Q: What chemical problem does this site on a bacterial HTH araC/xylS-type domain-containing protein pose?

A: Its helices mix leucines and tyrosines with polar and charged side chains. A binder has to cover the greasy parts without burying polar groups that have no partner. Nothing here is measured in a lab: structures and outcomes alike are computed.

Q: Here is the target, possibly one domain of the protein: MSEHLEISPRALQRRLADQDTSYQELLDETRREVAEQLLRQDGVSIAGAAYLLGYSEVSAFHRAFKRWTGLTPGRFRRVSSRSA

And the starting nanobody: QVQLQESGGGLVQAGGSLRLSCAASGHTLIVFSVGWFRQAPGKEREFVGAIRPHPGSTSYADSVKDRFTISRDNAKNTVYLEMNNLKPEDTAVYYCAAGLVVNGGVGVEGPYLYWGQGTQVTVSS

Folding the sequences together gives this model.
């Protein structure tokens, strides 16, 4: 185990707890959760949702949302409003 | 989803200090920017300061710079506003707000998704 990493168990533990990796995963999950909530609400445009979620470009939001859900933001909104 | 509650307000003499707390429930604040705002009677709400989620840098309005300090305690899911050398013009209802990081470094002044109910700070002369 240690021979191929040349890292003490303590150093490996610090690397696995790398805050940037855990932070980005939590940020993405939070963005997905909030995005779904915003898109279910009337009065929030898709562009508005993107900027509220921290995207500077709406296209980046579209790609992320489709990756998370398999749907475009517009399609998700239409499907979600009919699920009731 | 994220619910914010301010506490720690009250009456204090000029030159005094107070610490406000912004406690969150419903979600961790780790990925949120948290901003503090205030509104005095008859005035528009103004930005006081904010702390970014990571790496945790802070920004402050000029009127409070060097007197106010924002800190974050992720274990308690709470953000603090330490106010020192308070002046009568600091009298206001103080609100905390939480938002996600915006590309390009914007996000200290907004947009914010979730807002607390506010806590009154009154500084007597």
């Amino acid at each position: 185990m240690s021979e191929h990493l040349e890292i003490s168990p303590r150093a490996l533990q610090r690397r696995l707890a790398d805050q940037d990796t855990s932070y980005q995963e939590l940020l993405d999950e939070t963005r997905r959760e909030v995005a779904e909530q915003l898109l279910r609400q009337d009065g929030v445009s898709i562009a508005g949702a993107a900027y509220l979620l921290g995207y500077s470009e709406v296209s980046a939001f579209h790609r992320a949302f489709k990756r998370w859900t398999g749907l475009t933001p517009g399609r998700f909104r239409r499907v979600s409003s009919r699920s009731a | 989803q994220v619910q914010l509650q301010e506490s720690g307000g009250g009456l204090v003499q000029a030159g005094g200090s107070l610490r406000l707390s912004c406690a969150a429930s419903g979600h961790t604040l780790i990925v949120f920017s948290v901003g503090w705002f205030r509104q005095a009677p008859g005035k528009e709400r103004e930005f006081v300061g904010a702390i970014r989620p990571h790496p945790g840098s802070t920004s402050y309005a000029d009127s409070v710079k060097d007197r106010f300090t924002i800190s974050r305690d992720n274990a308690k899911n709470t953000v603090y506003l330490e106010m020192n050398n308070l002046k009568p013009e600091d009298t206001a209802v103080y609100y905390c707000a939480a938002g996600l990081v915006v590309n390009g470094g914007v996000g200290v002044e907004g947009p914010y998704l979730y807002w607390g109910q506010g806590t009154q700070v009154t500084v007597s002369s």

How are the designs described?

A: Numbering is sequential along each chain, not an antibody scheme. Swaps are always in the binder, and each design is compared with its parent, the best design so far.

Q: What happens with Leu100 to Tyr and Val102 to Gln, both in CDR3?

A: Computed binding goes down. Leu100 lay against target Arg31; Tyr adds target Leu27 and Leu53 and hydrogen bonds to Thr30 and the Arg31 backbone. Gln102 keeps valine's contact with target Gly54 and bonds to the Tyr51 backbone. But the binder's Ile30 and Phe32 lose contacts, so the larger side chains may disturb CDR1.

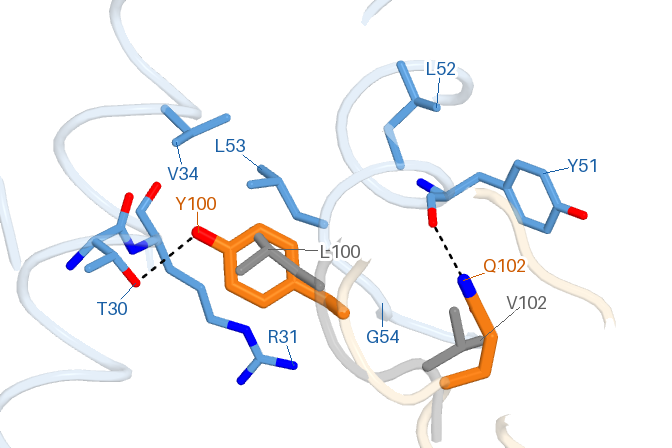
Leu100 to Tyr and Val102 to Gln near target Arg31, Tyr51 and Gly54, with old side chains gray, new ones orange and target residues blue. Dashes in these pictures mark polar contacts in a single prediction; the text follows the consensus of the predictions, so the two can differ.

Q: And Asn103 to Tyr with Leu113 to Asp, in the same loop?

A: This is predicted to bind much worse, with no reliable pose. Asn103 donated or accepted a hydrogen bond at target Ser56, and Leu113 rested on target Leu52. A charge beside that leucine is plausibly costly, though the bulky tyrosine could also be responsible.

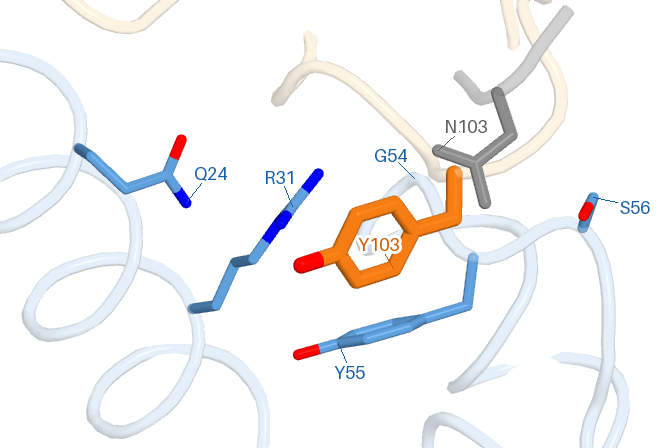
Asn103 to Tyr near target Tyr55 and Ser56.

Q: What about Val31 to Gly in CDR1 with Pro111 to Leu in CDR3?

A: Computed binding drops sharply, and the binder's placement becomes uncertain. Val31 nestled among target Tyr23, Leu26, Leu27 and Thr30, where glycine would leave a gap. Pro111's fit against target Tyr51 and Leu52 changes too.

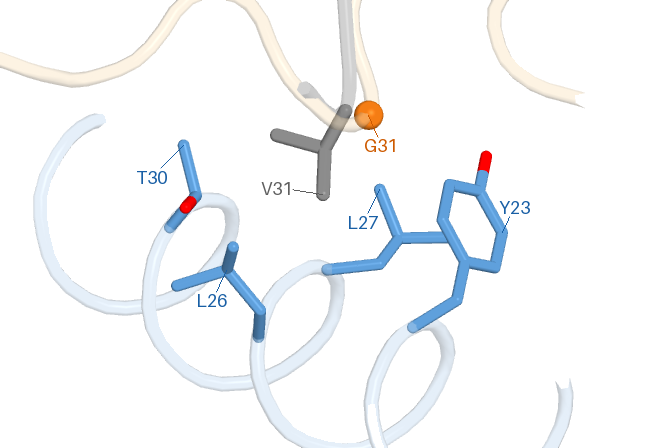
Val31 to Gly among target Tyr23, Leu26, Leu27 and Thr30.

Q: Phe32 to Asn in CDR1, with Pro111 to Gly?

A: Expect a far weaker binder, without a dependable pose. Phe32 covered target Thr30, while Pro111 met target Tyr51 and Leu52. Both swaps remove nonpolar surface, and their effects cannot be separated.

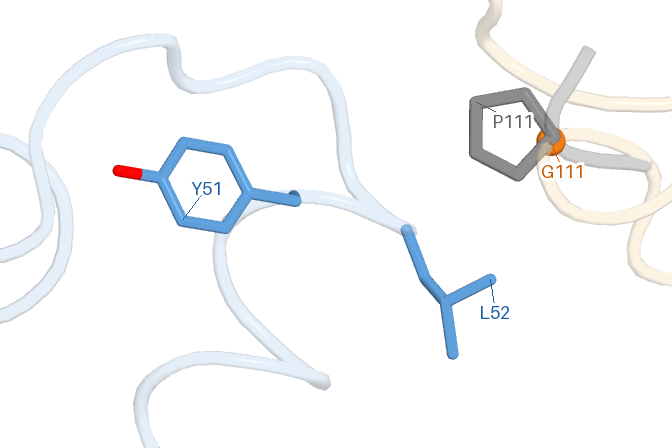
Pro111 to Gly beside target Tyr51 and Leu52.

Q: How do His54 to Lys and Gly56 to Pro fare in CDR2?

A: Computed binding goes up, and this becomes the parent. Lys54 keeps histidine's contact with target Tyr23 and adds a salt bridge to target Asp20, suiting its long chain and positive tip. Binder position 56 makes no lasting contact either way, but proline might stiffen the loop, so either swap could contribute.

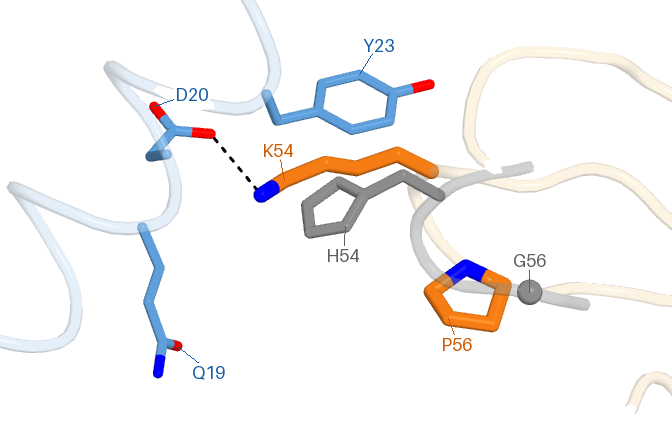
His54 to Lys and Gly56 to Pro, with target Gln19, Asp20 and Tyr23.

Q: What of Thr28 to Ile in CDR1 and Leu100 to Val?

A: The design is predicted to bind far worse and has no clear pose. In this parent, Thr28 touches target Leu26, and Leu100 spans target Thr30, Arg31 and Val34. The shorter valine may not reach them, although Ile28 could also interfere.

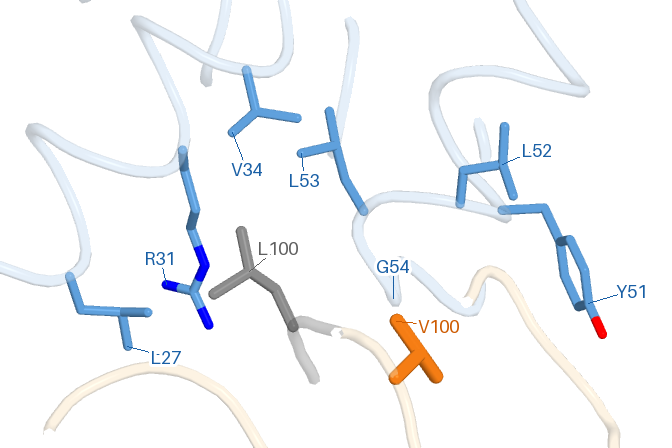
Leu100 to Val near target Arg31, Val34 and Leu53.

Q: Ile30 to Leu in CDR1, together with Val102 to Gln?

A: This is expected to be a stronger binder, and both swaps carry forward. Leu30 keeps target Leu26 but gives up Tyr23. Where Val102 met target Arg31, Gly54 and Tyr55, Gln lies on Leu27 and hydrogen bonds to Tyr23. Binder Leu100 also gains target Leu53. Gln102 lost when paired with Tyr100, so its value may depend on its neighbours.

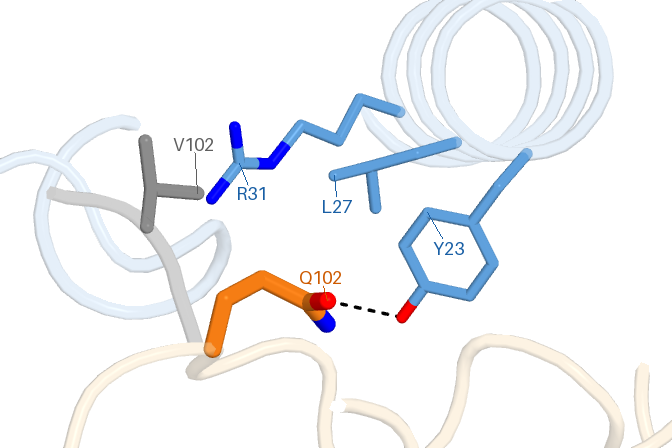
Val102 to Gln with target Tyr23, Leu27 and Arg31.

Q: And His27 to Tyr with Val31 to Glu, both in CDR1?

A: Computed binding falls steeply, leaving no trustworthy pose. His27 both touched and hydrogen bonded to target Thr30, a geometry tyrosine may not match. Glu31 would put a charge into valine's largely nonpolar niche.

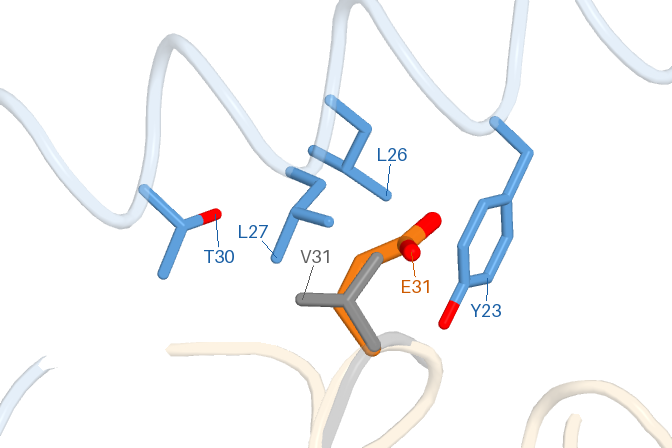
Val31 to Glu among target Tyr23, Leu26, Leu27 and Thr30.

Q: What does Val31 to Gly do alongside Gln102 to Leu?

A: The pair is predicted to bind much worse, with the pose unresolved. Glycine removes the side chain lying against target Leu26 and Leu27, and leucine cannot make Gln102's hydrogen bond to target Tyr23.

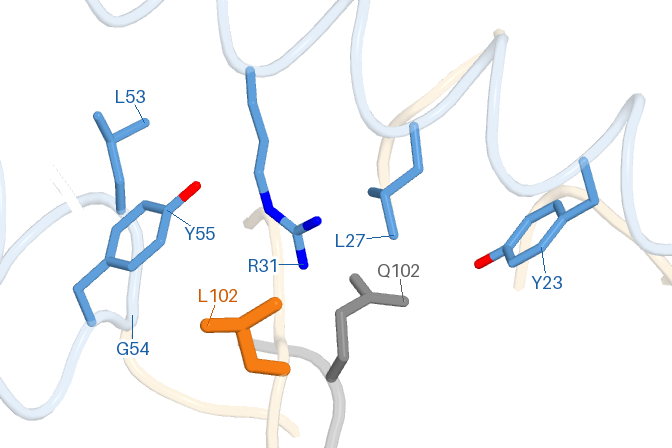
Gln102 to Leu near target Tyr23, Leu27 and Arg31.

Q: Leu100 to Ala with Tyr114 to His, in CDR3?

A: Computed binding goes far down, and no firm pose emerges. Leu100 reached target Thr30, Arg31, Val34 and Leu53, whereas Tyr114 only grazed target Val34 and Gln37. That makes the small alanine the likelier cause, though it is not isolated.

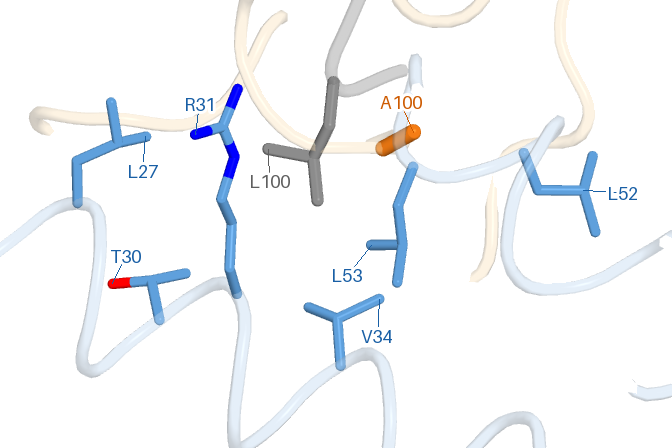
Leu100 to Ala near target Thr30, Arg31, Val34 and Leu53.

Q: How about Val31 to Ser and Pro111 to Phe?

A: A weaker binder is expected. Ser31 keeps target Leu26 and Leu27 and hydrogen bonds to Thr30, but loses Tyr23. Phe111 merely brushes target Leu52, where proline also met Tyr51. Binder Tyr114 gains a bond to target Gln37, while binder His27 and Gln102 lose theirs. The new polar contacts apparently do not repay those losses.

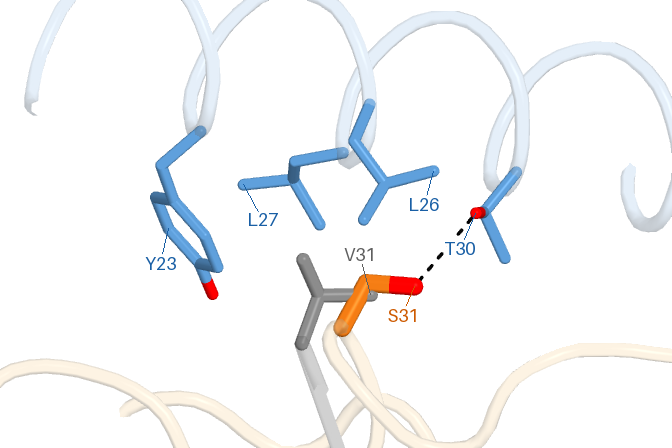
Val31 to Ser among target Tyr23, Leu26, Leu27 and Thr30.

Q: Leu30 to Trp with Leu100 to Tyr?

A: This is predicted to bind far worse. Trp30 extends from target Leu26 to Ser22 and Tyr23. Tyr100 again bonds to target Thr30 and the Arg31 backbone, and trades Val34 for Leu27. Binder Gln102 leaves target Tyr23 and Leu27 for Gly54, perhaps crowded out, but the contacts do not explain so large a drop.

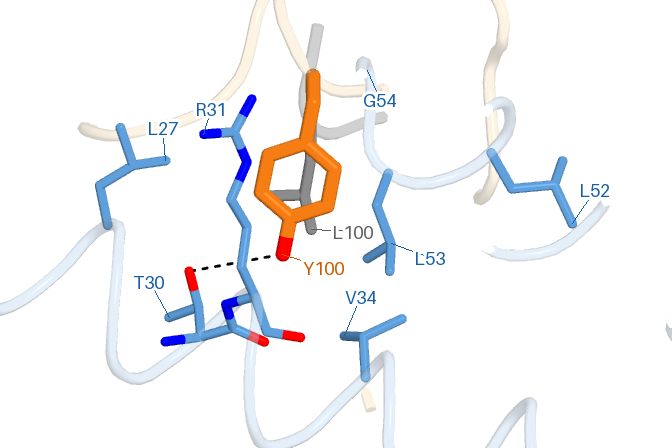
Leu100 to Tyr near target Leu27, Thr30, Arg31 and Leu53.

Q: And Phe32 to Gly with Leu100 to Phe?

A: Computed binding declines heavily, and the pose is in doubt. Both original side chains touched target Thr30. Glycine would uncover it, and a rigid ring may not fit where leucine did.

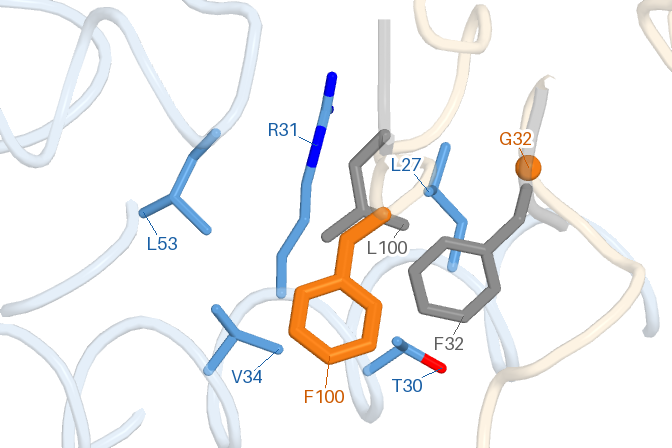
Leu100 to Phe and Phe32 to Gly around target Thr30, Arg31 and Val34.

Q: His27 to Phe with Leu100 to Arg?

A: The prediction is a much weaker binder with no settled position. Phenylalanine cannot supply His27's hydrogen bond to target Thr30, and Arg100 would bring a positive charge close to target Arg31.

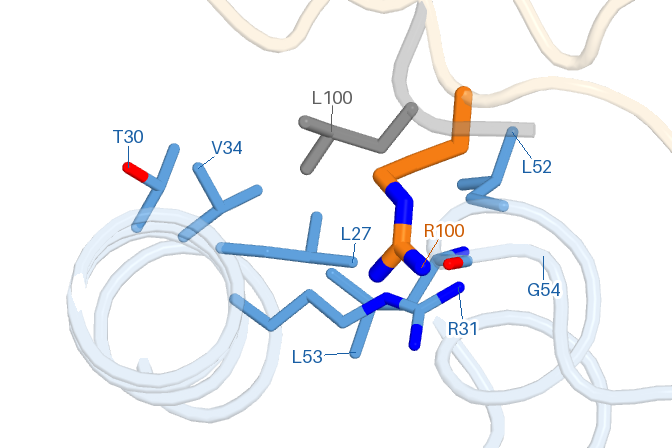
Leu100 to Arg near target Thr30, Arg31 and Val34.

Q: What if Phe32 to Lys accompanies Leu100 to Phe?

A: It too is predicted to bind far worse, without a credible pose. Lysine replaces the ring on target Thr30 with a flexible, charged chain. Both Phe100 designs also lose Phe32, so the blame remains unclear.

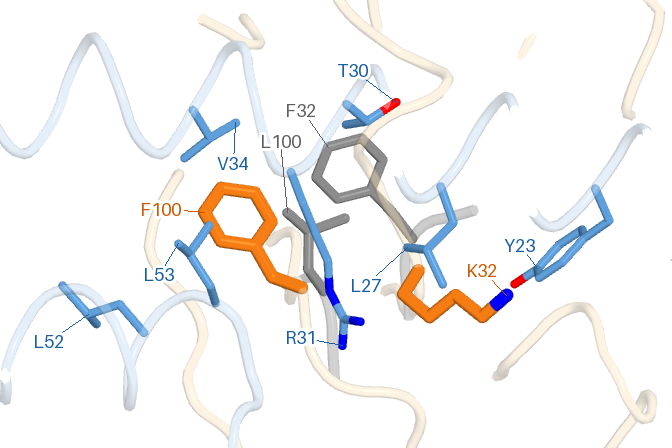
Leu100 to Phe and Phe32 to Lys around target Thr30, Arg31 and Val34.

Q: Val31 to Ile with Phe32 to Ile?

A: Computed binding goes down a long way, and the pose is unreliable. Both positions stay hydrophobic, which suggests that shape matters too around target Leu26, Leu27 and Thr30.

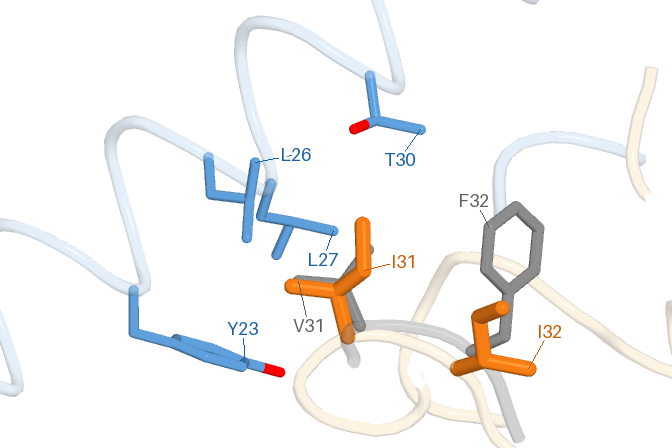
Val31 to Ile and Phe32 to Ile beside target Tyr23, Leu26, Leu27 and Thr30.

Q: Val31 to Phe with Gln102 to Leu?

A: This is expected to be a far weaker binder. Phe31 keeps valine's partners, and Leu102 gives up the bond to target Tyr23 while lying against Leu27, Arg31 and Leu53. The binder shifts, perhaps to accommodate the ring. Despite new contacts with target Glu33, Val34 and Tyr51, binder Leu30 leaves target Leu26, and binder Lys54 loses target Asp20 and Tyr23.

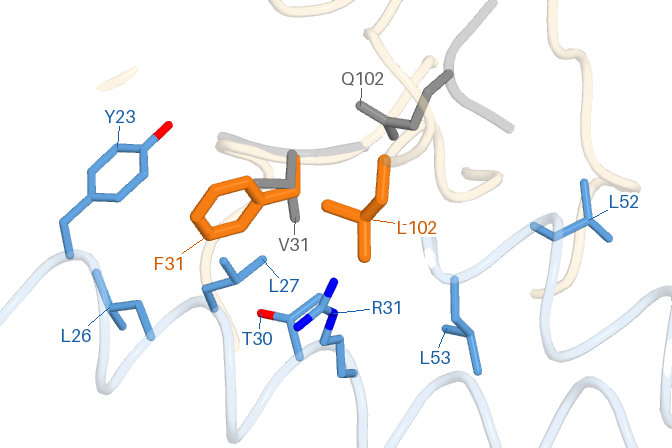
Val31 to Phe and Gln102 to Leu near target Tyr23, Leu27, Arg31 and Leu53.

Q: And Val101 to Gly with Pro111 to Asn, in CDR3?

A: Computed binding goes up, and both swaps are kept. Val101 only skimmed target Gly54; Gly101 forms a backbone-to-backbone hydrogen bond with target Leu52, and binder Leu100 forms another with Gly54. Asn111 gives up proline's contacts, but binder Asn103 gains target Tyr51 and binder Leu113 gains target Leu38. Leu100 leaves target Thr30 and Arg31, and Gln102 loses its bond to target Tyr23. A more flexible loop may allow this backbone pairing, though neither swap is isolated.

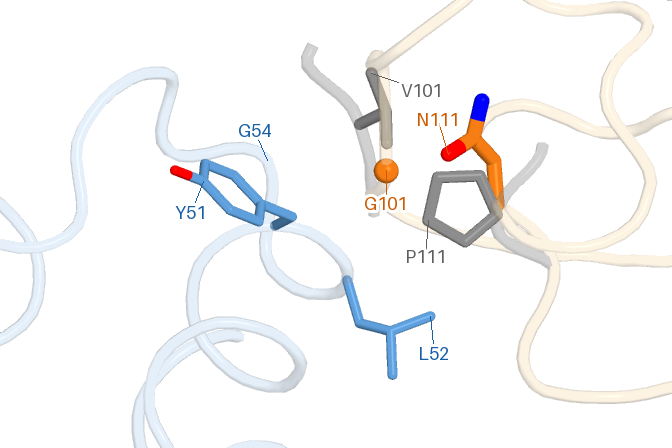
Val101 to Gly and Pro111 to Asn, with target Tyr51, Leu52 and Gly54.

Q: Which design is best overall?

A: That last one, predicted to bind far better than the start, with a confidently modelled interface. It carries Leu30, Lys54, Pro56, Gly101, Gln102 and Asn111.

Its sequence is: QVQLQESGGGLVQAGGSLRLSCAASGHTLLVFSVGWFRQAPGKEREFVGAIRPKPPSTSYADSVKDRFTISRDNAKNTVYLEMNNLKPEDTAVYYCAAGLGQNGGVGVEGNYLYWGQGTQVTVSS

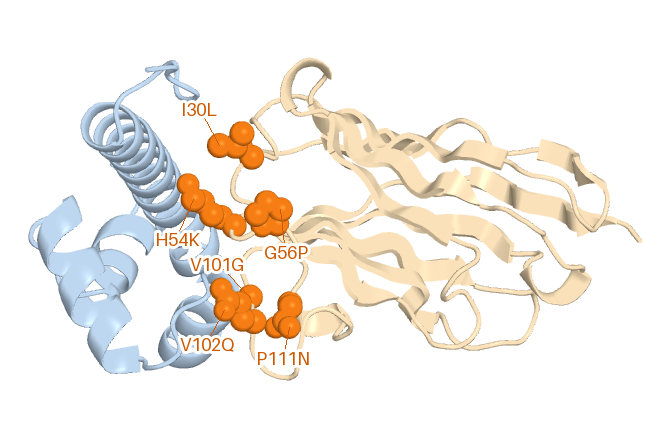
The final complex, with the target pale blue, the binder pale orange and side chains that differ from the start as orange spheres.

Q: So what does this target want from a binder?

A: In CDR1, the predictions favor compact Val31 among target Tyr23, Leu26, Leu27 and Thr30, flanked by aliphatic Leu30 and aromatic Phe32, with His27 hydrogen bonding to target Thr30 and Glu33. In CDR2, they favor a positive side chain at 54 that reaches target Asp20.

In CDR3, they favor Leu100 on target Leu53, and a backbone at 100 and 101 that pairs with target Gly54 and Leu52. Nonpolar Leu113 covers target Leu38 and Leu52, Asn103 rests on target Tyr51, and Tyr114 bonds to target Gln37.

Every design that changes binder position 27, 31, 32 or 100 is predicted to bind worse, although swaps always come in pairs, so individual blame is inferred. The predictions argue against gaps, added bulk or charge at those positions, and against gaining local contacts at the expense of the neighbouring loops' fit.